The target is a bacterial NIPSNAP family protein.

Target sequence: MSAIDDDARRLVEIRAYRLKPGTRDDFHAAVTHDALPMVRAYGMDVVTHGPVPNDDNGYFLVRSFASLAELTAQEDEFYGSAPWREGPRESLVSRIETYVDTLLWLGPAAIADLRAGNPPPSVVA

Starting minibinder: MEELSQEEKDKKFQKKHNARVSIIIKNSSPKKRKKIKKIYKELKEEFKDDEYQFIFETIFMIILSIILRSGDDDDDPEIDINKKYNPPK

Predicted structure:
């Protein structure tokens, strides 16, 4: 690996949530103000997050990791931690019906584009 | 007409979503259109039996934004879909 990395890919996790009806605004506030500061302070790379356009109950969180092993270790440690379990967990979890994780490898240019706050495209019909 | 059921709302949303995706593909460059169709096919196969179609649409829209903002000659994202229907943590 050279000192000038050209296309060092990272493992990107897209977590897509189905939220209970009517709870998304409160969920978004809790994620933004209560959960993600803890996630970032722990050391996870939060790329982007937010409500899904055109789906009142959809929400997404995008994180990046160096590897599947790092993803597994960091999420197991963070979500198993006392500050999480005794802090914001119940407030967030109570609003979630389910979520699905999708993993993909992305280069740094794609991650930088996502990080710049570019939400998924929306087309007005 | 009365309120639509959740199932009826989901079907209506999915039809509108499919129309939006078709417009985006139609307006994309030939190289991006090829990439978008490839990714759409792969994701649709992975989620074909899932009851949570809006999750497929959410993931696809995120990946679509990556493709639309990339250069035509940039490498395709390598997708390794590990679907886990997680209980809330």
């Amino acid at each position: 690996m050279s000192a000038i990395d050209d296309d060092a890919r990272r493992l990107v996790e897209i977590r897509a949530y189905r939220l209970k009806p009517g709870t998304r605004d409160d969920f978004h506030a809790a994620v933004t103000h209560d959960a993600l500061p803890m996630v970032r302070a722990y050391g996870m790379d939060v790329v982007t997050h937010g409500p899904v356009p055109n789906d009142d109950n959809g929400y997404f969180l995008v994180r990046s990791f160096a590897s599947l092993a790092e993803l597994t270790a960091q999420e197991d440690e963070f979500y198993g931690s006392a500050p999480w379990r005794e802090g914001p967990r119940e407030s967030l979890v109570s609003r979630i019906e389910t979520y699905v994780d999708t993993l993909l490898w992305l280069g740094p240019a794609a991650i930088a584009d996502l990080r710049a706050g570019n939400p998924p495209p929306s087309v007005v019909a | 007409m009365e309120e639509l059921s959740q199932e009826e709302k989901d079907k209506k949303f999915q039809k509108k979503h499919n129309a939006r995706v078709s417009i985006i593909i139609k307006n994309s460059s030939p190289k991006k259109r090829k990439k978008i169709k490839k990714i759409y096919k792969e994701l649709k196969e992975e989620f074909k039996d899932d009851e949570y179609q809006f999750i497929f649409e959410t993931i696809f829209m995120i990946i679509l934004s990556i493709i639309l903002r990339s250069g035509d000659d940039d490498d395709d994202p390598e997708i390794d879909i590990n679907k886990k229907y997680n209980p809330p943590k």

All structures and binding effects described here are computed predictions, not measurements.

What happens when the binder takes leucine in place of Ser65 in its third helix, with tryptophan in place of Tyr85 and alanine in place of Lys89 in its tail? It is predicted to bind more weakly, so the starting design remains the running best. Alanine cannot make lysine's salt bridge to target Glu75, which may contribute, but the variant cannot be placed reliably enough to tell.

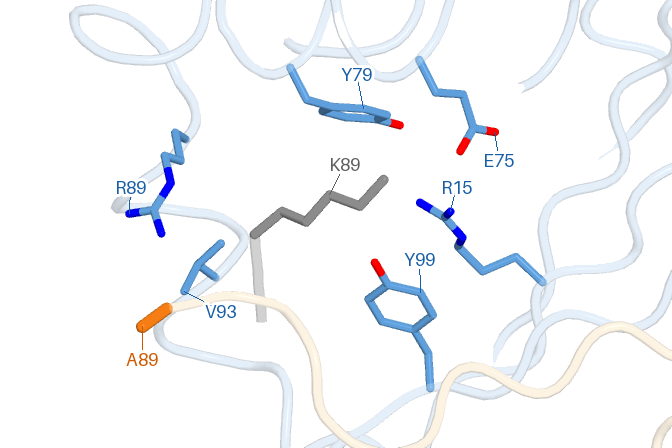
Alanine (orange) in place of binder Lys89 (gray), overlaid on the earlier pose, with target Arg15, Glu75 and Tyr79 in blue. In every panel, a dashed line is a polar contact in that particular model; the discussion ignores those that don't recur across predictions.

What about phenylalanine in place of Met61 in the third helix and asparagine in place of Glu78 in the tail? This variant is also predicted to bind more weakly. Originally, the methionine rests against target Pro121 and the glutamate pairs its backbone with target Trp105. The new pose is too uncertain to show which change matters.

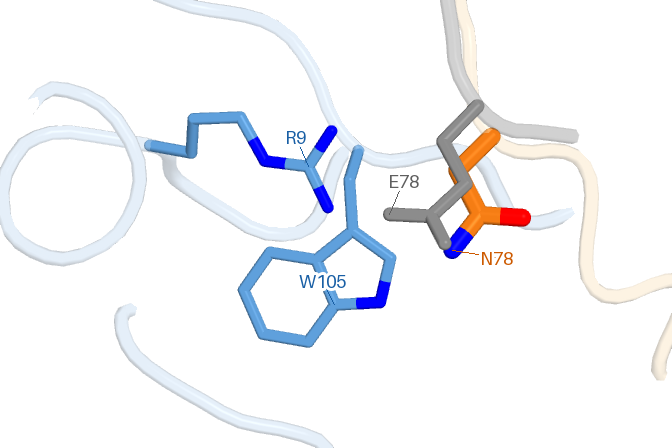
Asparagine in place of binder Glu78, with target Arg9 and Trp105.

How does the binder fare with alanine in place of Ile55 and threonine in place of Ser65 in the third helix, plus glutamine in place of Ser70 just beyond it? It is predicted to bind more tightly and becomes the running best. Alanine still meets target Val100, threonine touches the target only lightly, and glutamine makes no lasting contact. Binder Phe54 gains target Thr98, Tyr99 and Val100, perhaps helped by its new neighbor, though no substitution is tested alone.

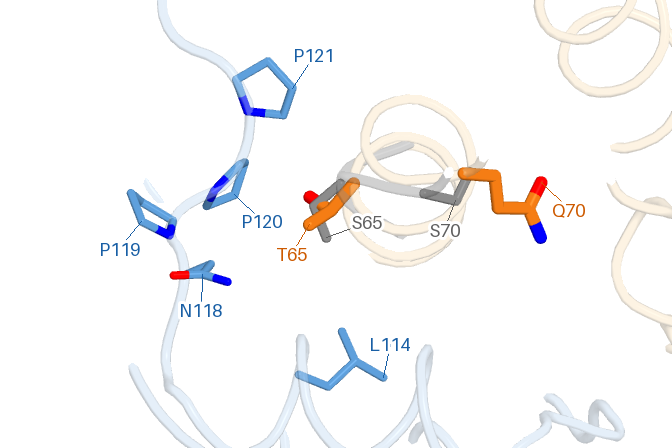
Threonine and glutamine in place of binder Ser65 and Ser70, with target Asn118 through Pro121.

What follows from valine in place of Ile59 in the third helix and arginine in place of the terminal Lys89? The pair is predicted to bind more tightly, and both join the running best. Valine, one carbon smaller, keeps the contacts with target Ile14 and Thr102, suggesting a snug site. The new arginine trades contact with target Tyr79 for a backbone hydrogen bond to the target's own Arg89. Either could supply the gain.

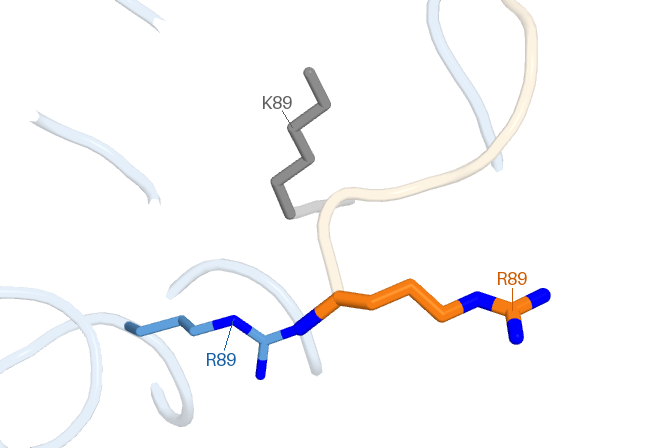
Arginine in place of binder Lys89, with target Arg89 and the old binder overlaid on the new pose.

How do methionine in place of Phe47 in the second helix and arginine in place of Lys84 in the tail compare? With them, the design is predicted to bind more weakly. Both positions only graze the target, before and after. However, the binder shifts and its Glu78 loses the backbone hydrogen bond to target Trp105, so the cost may be indirect.

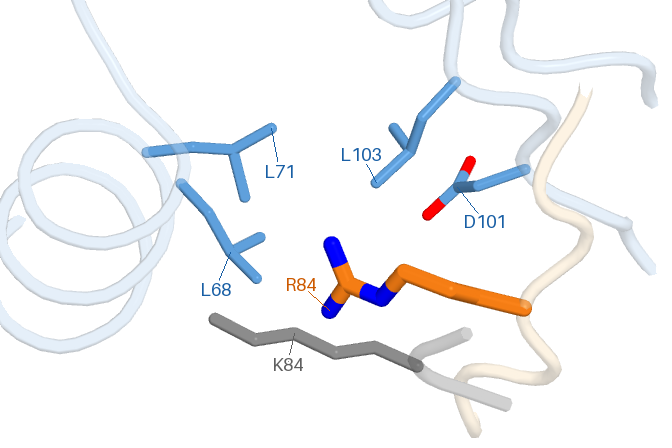
Arginine in place of binder Lys84, with target Asp101 and Leu103 and the old binder overlaid on the new pose.

What of phenylalanine in place of Asn18 in the first helix and proline in place of Asn82 in the tail? The result is predicted to bind more weakly. Position 18 has no stable contact either way. Binder Asn82 brushes target Asp101, Thr102 and Leu103, whereas proline reaches only Thr102. Its rigid ring and missing amide hydrogen may suit a tail lying along a strand poorly.

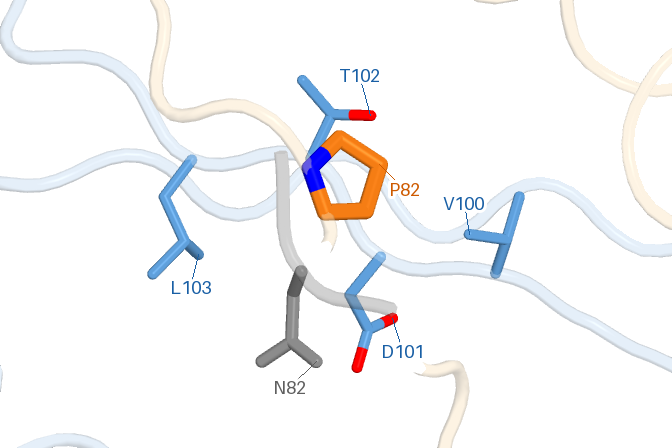
Proline in place of binder Asn82, with target Val100 through Leu103.

What does glutamate do in place of both Asn18 and the tail's Pro87? Predicted binding is about the same, and neither substitution is kept. Position 18 stays out of the interface, and position 87 skims target Tyr99 with either side chain, so little seems to depend on them.

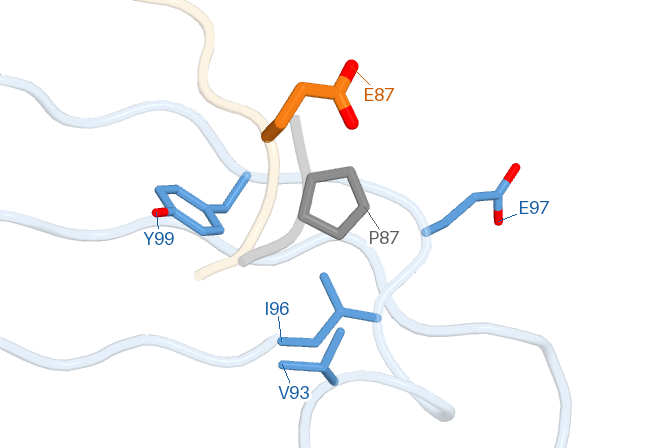
Glutamate in place of binder Pro87, with target Val93, Ile96, Glu97 and Tyr99.

And phenylalanine in place of Ile24 in the first helix, with methionine in place of Glu57 in the third? The variant is predicted to bind about as tightly as the running best, which stands. Phenylalanine gives up isoleucine's contact with target Pro121, while methionine grazes target Asn54 as glutamate does. Both positions appear peripheral.

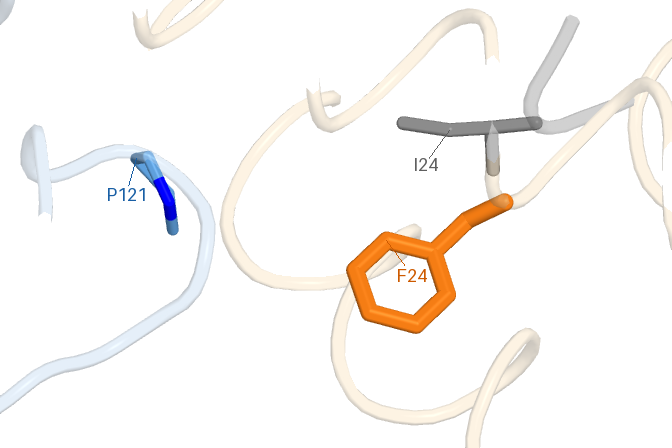
Phenylalanine in place of binder Ile24, with target Pro121.

What comes of serine in place of His17 in the first helix and phenylalanine in place of Glu57? Predicted affinity is essentially unchanged, and the pair is set aside. Position 17 has no regular partner on the target. The new ring lies against target Val52, but binder Pro77 loses target Leu106, possibly offsetting it.

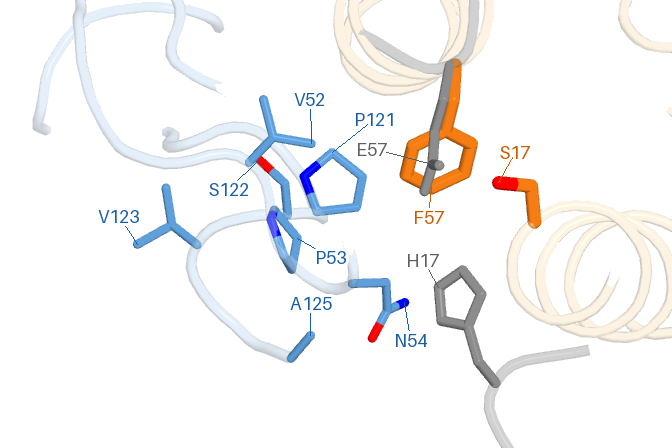
Phenylalanine and serine in place of binder Glu57 and His17, with target Val52, Asn54 and Pro121.

What if the third helix carries tryptophan in place of Phe54, isoleucine in place of Ala55 and glutamine in place of Glu57? This design is predicted to bind more weakly. Tryptophan gains target Ala16 but loses Tyr99 and Val100. Isoleucine presses on target Val100, and glutamine leaves target Asn54. Two enlarged neighbors may fit these strands less well, although their effects cannot be separated.

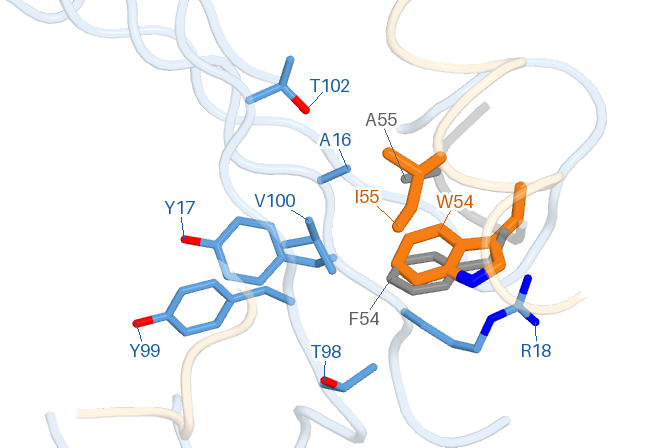
Tryptophan and isoleucine in place of binder Phe54 and Ala55, with target Ala16 through Arg18 and Thr98 through Val100.

How does the tail respond to tyrosine in place of Asn82 and asparagine in place of Arg89? Predicted binding holds level, so the running best stays. Tyrosine leans on target Leu103, and asparagine makes backbone hydrogen bonds to target Trp84 and Arg89. A positive side chain at the binder's end therefore seems dispensable.

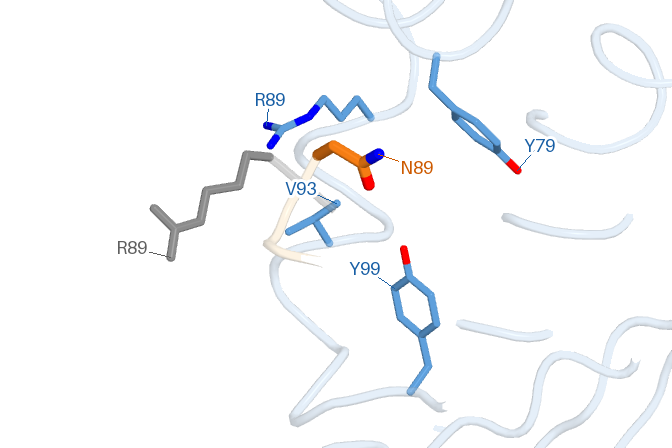
Asparagine in place of binder Arg89, with target Tyr79, Arg89, Val93 and Tyr99.

What is the effect of phenylalanine in place of Val59 and arginine in place of Asn82? The binder is predicted to bind more weakly. The ring keeps target Ile14 and Thr102 and adds Ala16, Val100 and Asp101, while arginine makes only glancing contacts. In a site that valine already fits, the extra contacts may signal crowding.

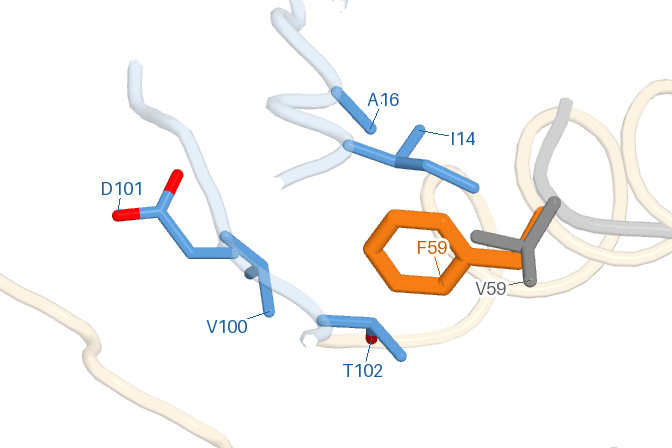
Phenylalanine in place of binder Val59, with target Ile14, Ala16 and Val100 through Thr102.

And leucine in place of Val59, again with arginine in place of Asn82? This too is predicted to bind more weakly. Leucine retains target Ile14 and Thr102, and arginine lies on target Leu103, but elsewhere the third helix loses contacts with target Phe60 and Leu114. Leucine's different branching may unseat the helix, though the shared arginine could explain both results.

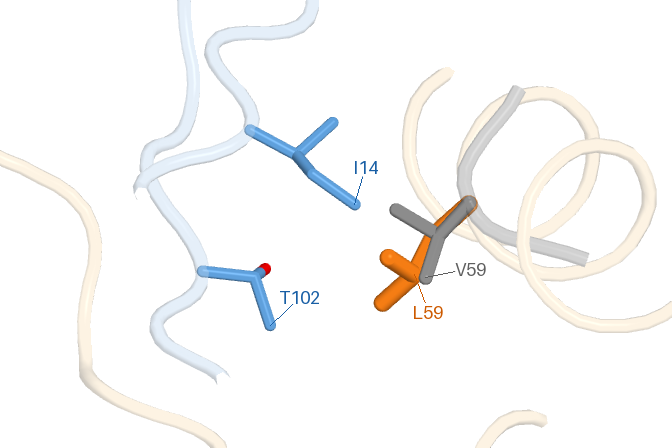
Leucine in place of binder Val59, with target Ile14 and Thr102.

Where do glutamate in place of Gln14 in the first helix, tyrosine in place of Ile66 in the third and glutamine in place of Arg89 lead? To a design predicted to bind more weakly. Position 14 remains unengaged. Tyrosine keeps target Leu106 and Ala110 but loses Leu114, and the terminal glutamine lacks the hydrogen bond to target Arg89. The binder also shifts, perhaps because a bulky ring with a polar tip fits that hydrophobic patch poorly.

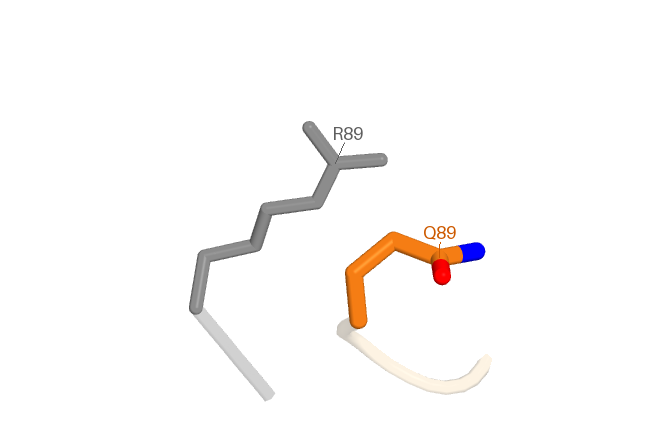
Glutamine in place of binder Arg89, with the old binder overlaid on the new pose and no target residue near enough to draw.

What happens with aspartate in place of Phe54, histidine in place of Val59 and valine in place of Glu78? The variant is predicted to bind far more weakly. Aspartate exchanges the ring's broad packing for a salt bridge to target Arg18, close to the like charge of target Asp55. Histidine hydrogen bonds to target Ile14, Val100 and Thr102, valine loses the backbone bond to target Trp105, and the pose moves. The new polar bonds apparently cannot repay the lost interactions and the cost of shedding water.

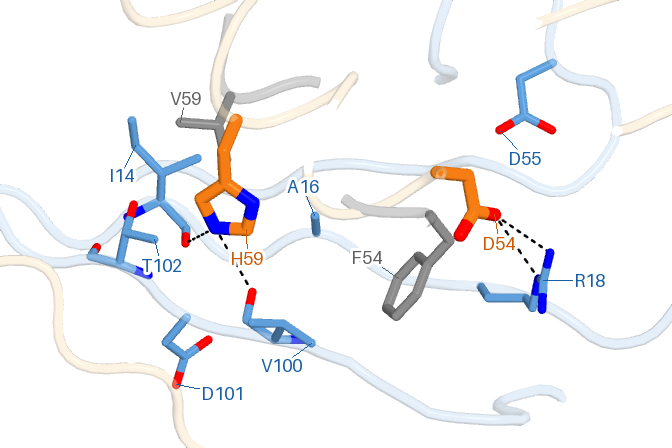
Histidine and aspartate in place of binder Val59 and Phe54, with target Ile14, Arg18, Asp55 and Thr102.

How about tyrosine in place of Phe54 with leucine in place of Val59? This pair is also predicted to bind far more weakly. Tyrosine hydrogen bonds to the backbone of target Ala16 and Val100 but no longer packs against Tyr99 or Val100, while leucine keeps valine's partners. Because the earlier leucine variant suffers less, suspicion falls on the added hydroxyl, which may be costly to bury.

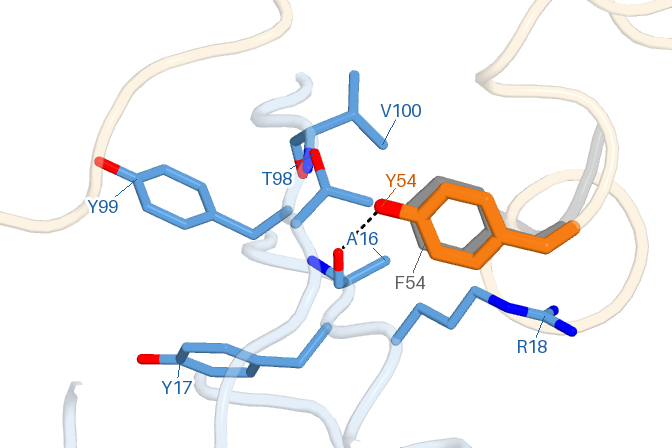
Tyrosine in place of binder Phe54, with target Ala16 through Arg18 and Thr98 through Val100.

What do leucine in place of Asn18 and arginine in place of Ala55 bring? No appreciable change in predicted binding, so neither is carried forward. Leucine stays clear of the target. Arginine lies against target Val100 and hydrogen bonds to Asp101 and Thr102, but the binder shifts and its Thr58 loses target Val52 and Phe60. The gains and losses may cancel.

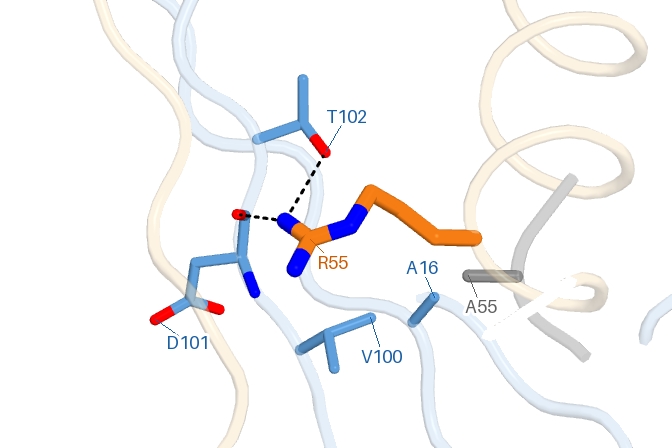
Arginine in place of binder Ala55, with target Ala16 and Val100 through Thr102.

What results from aspartate in place of Phe60 in the third helix and glutamate in place of Asp80 in the tail? The design is predicted to bind more tightly and becomes the running best. The local contacts do not explain this: position 60 has no consistent partner, and glutamate loses aspartate's backbone bond to target Leu103. The benefit may arise in the first helix, where binder Gln6 gains a hydrogen bond to target Asn57 and binder Asp10 a salt bridge to target Arg18, despite nearing target Asp55.

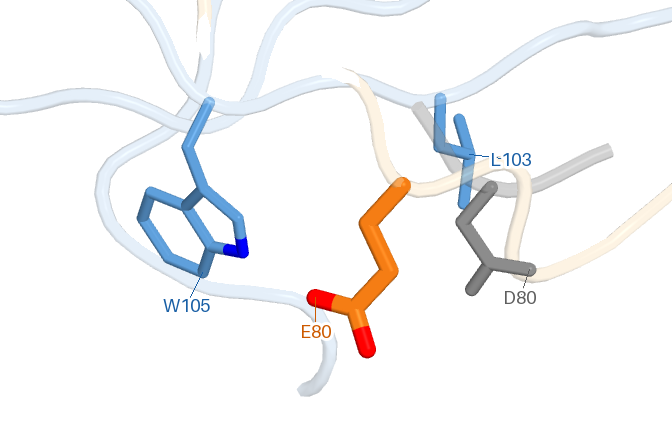
Glutamate in place of binder Asp80, with target Leu103 and Trp105.

What if the tail has asparagine in place of Asp75 and threonine in place of Asn82? The variant is predicted to bind about equally well and is not adopted. Position 75 remains free of the target. Threonine swaps packing against target Leu103 for a backbone hydrogen bond to it, and the tail gains bonds to target Thr98 and Asp101, without evident benefit.

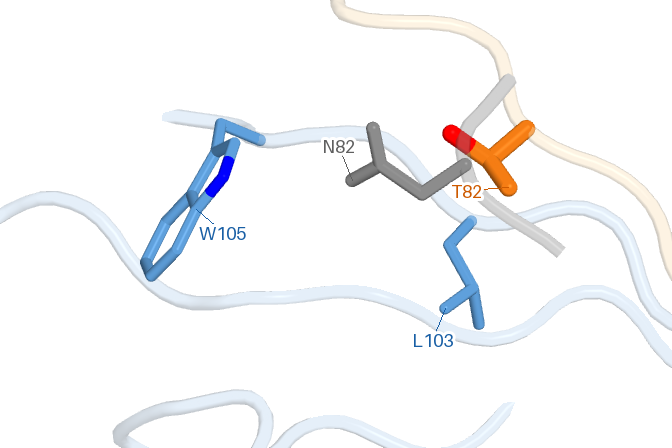
Threonine in place of binder Asn82, with target Leu103 and Trp105.

The best design overall is predicted to bind far more tightly than the start. Its new residues are Ala55, Val59, Asp60, Thr65, Gln70, Glu80 and Arg89.

Final sequence: MEELSQEEKDKKFQKKHNARVSIIIKNSSPKKRKKIKKIYKELKEEFKDDEYQFAFETVDMIILTIILRQGDDDDDPEIEINKKYNPPR

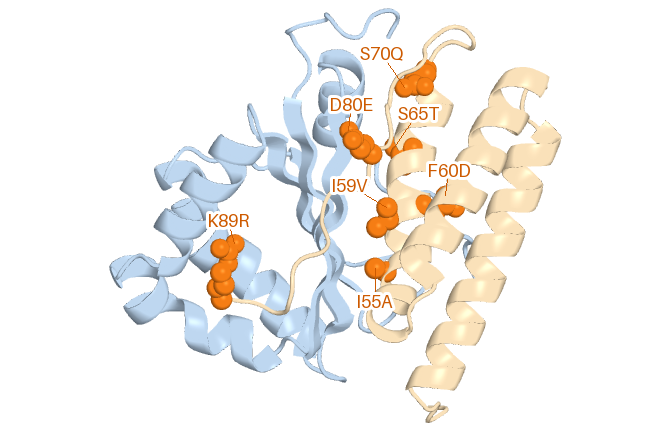
The final complex, with the target pale blue, the binder pale orange and side chains that differ from the start as orange spheres.

What, then, does this target want from a binder? The predictions favor a largely nonpolar face on the third helix. Binder Phe54 spreads its ring over target Tyr17, Arg18 and Thr98 through Val100, and the compact, branched binder Val59 meets target Ile14 and Thr102. Binder Thr58 contacts target Ala16 and Val52, while isoleucines at binder positions 62, 63 and 66 cover target Ile14, Phe60, Leu104, Leu106 and Leu114. Alanine serves at binder position 55, though arginine is tolerated.

Around this core, the favored design uses polar contacts from binder Gln6 and Asp10 to target Asn57 and Arg18. In the tail, binder Glu78 pairs with the backbone of target Trp105 and forms a salt bridge with target Arg9, and binder Pro88 nestles against target Val93, Ile96 and Tyr99. Binder positions 57, 87 and 89 each accept more than one kind of side chain.

Since every trial combines substitutions, the cautions are inferences. The predictions argue against a polar or larger replacement for binder Phe54, anything bulkier than valine at 59, tyrosine at 66, proline at 82 and changes that disturb Glu78. They also give no reason to pursue added contacts or hydrogen bonds at the expense of the core's fit.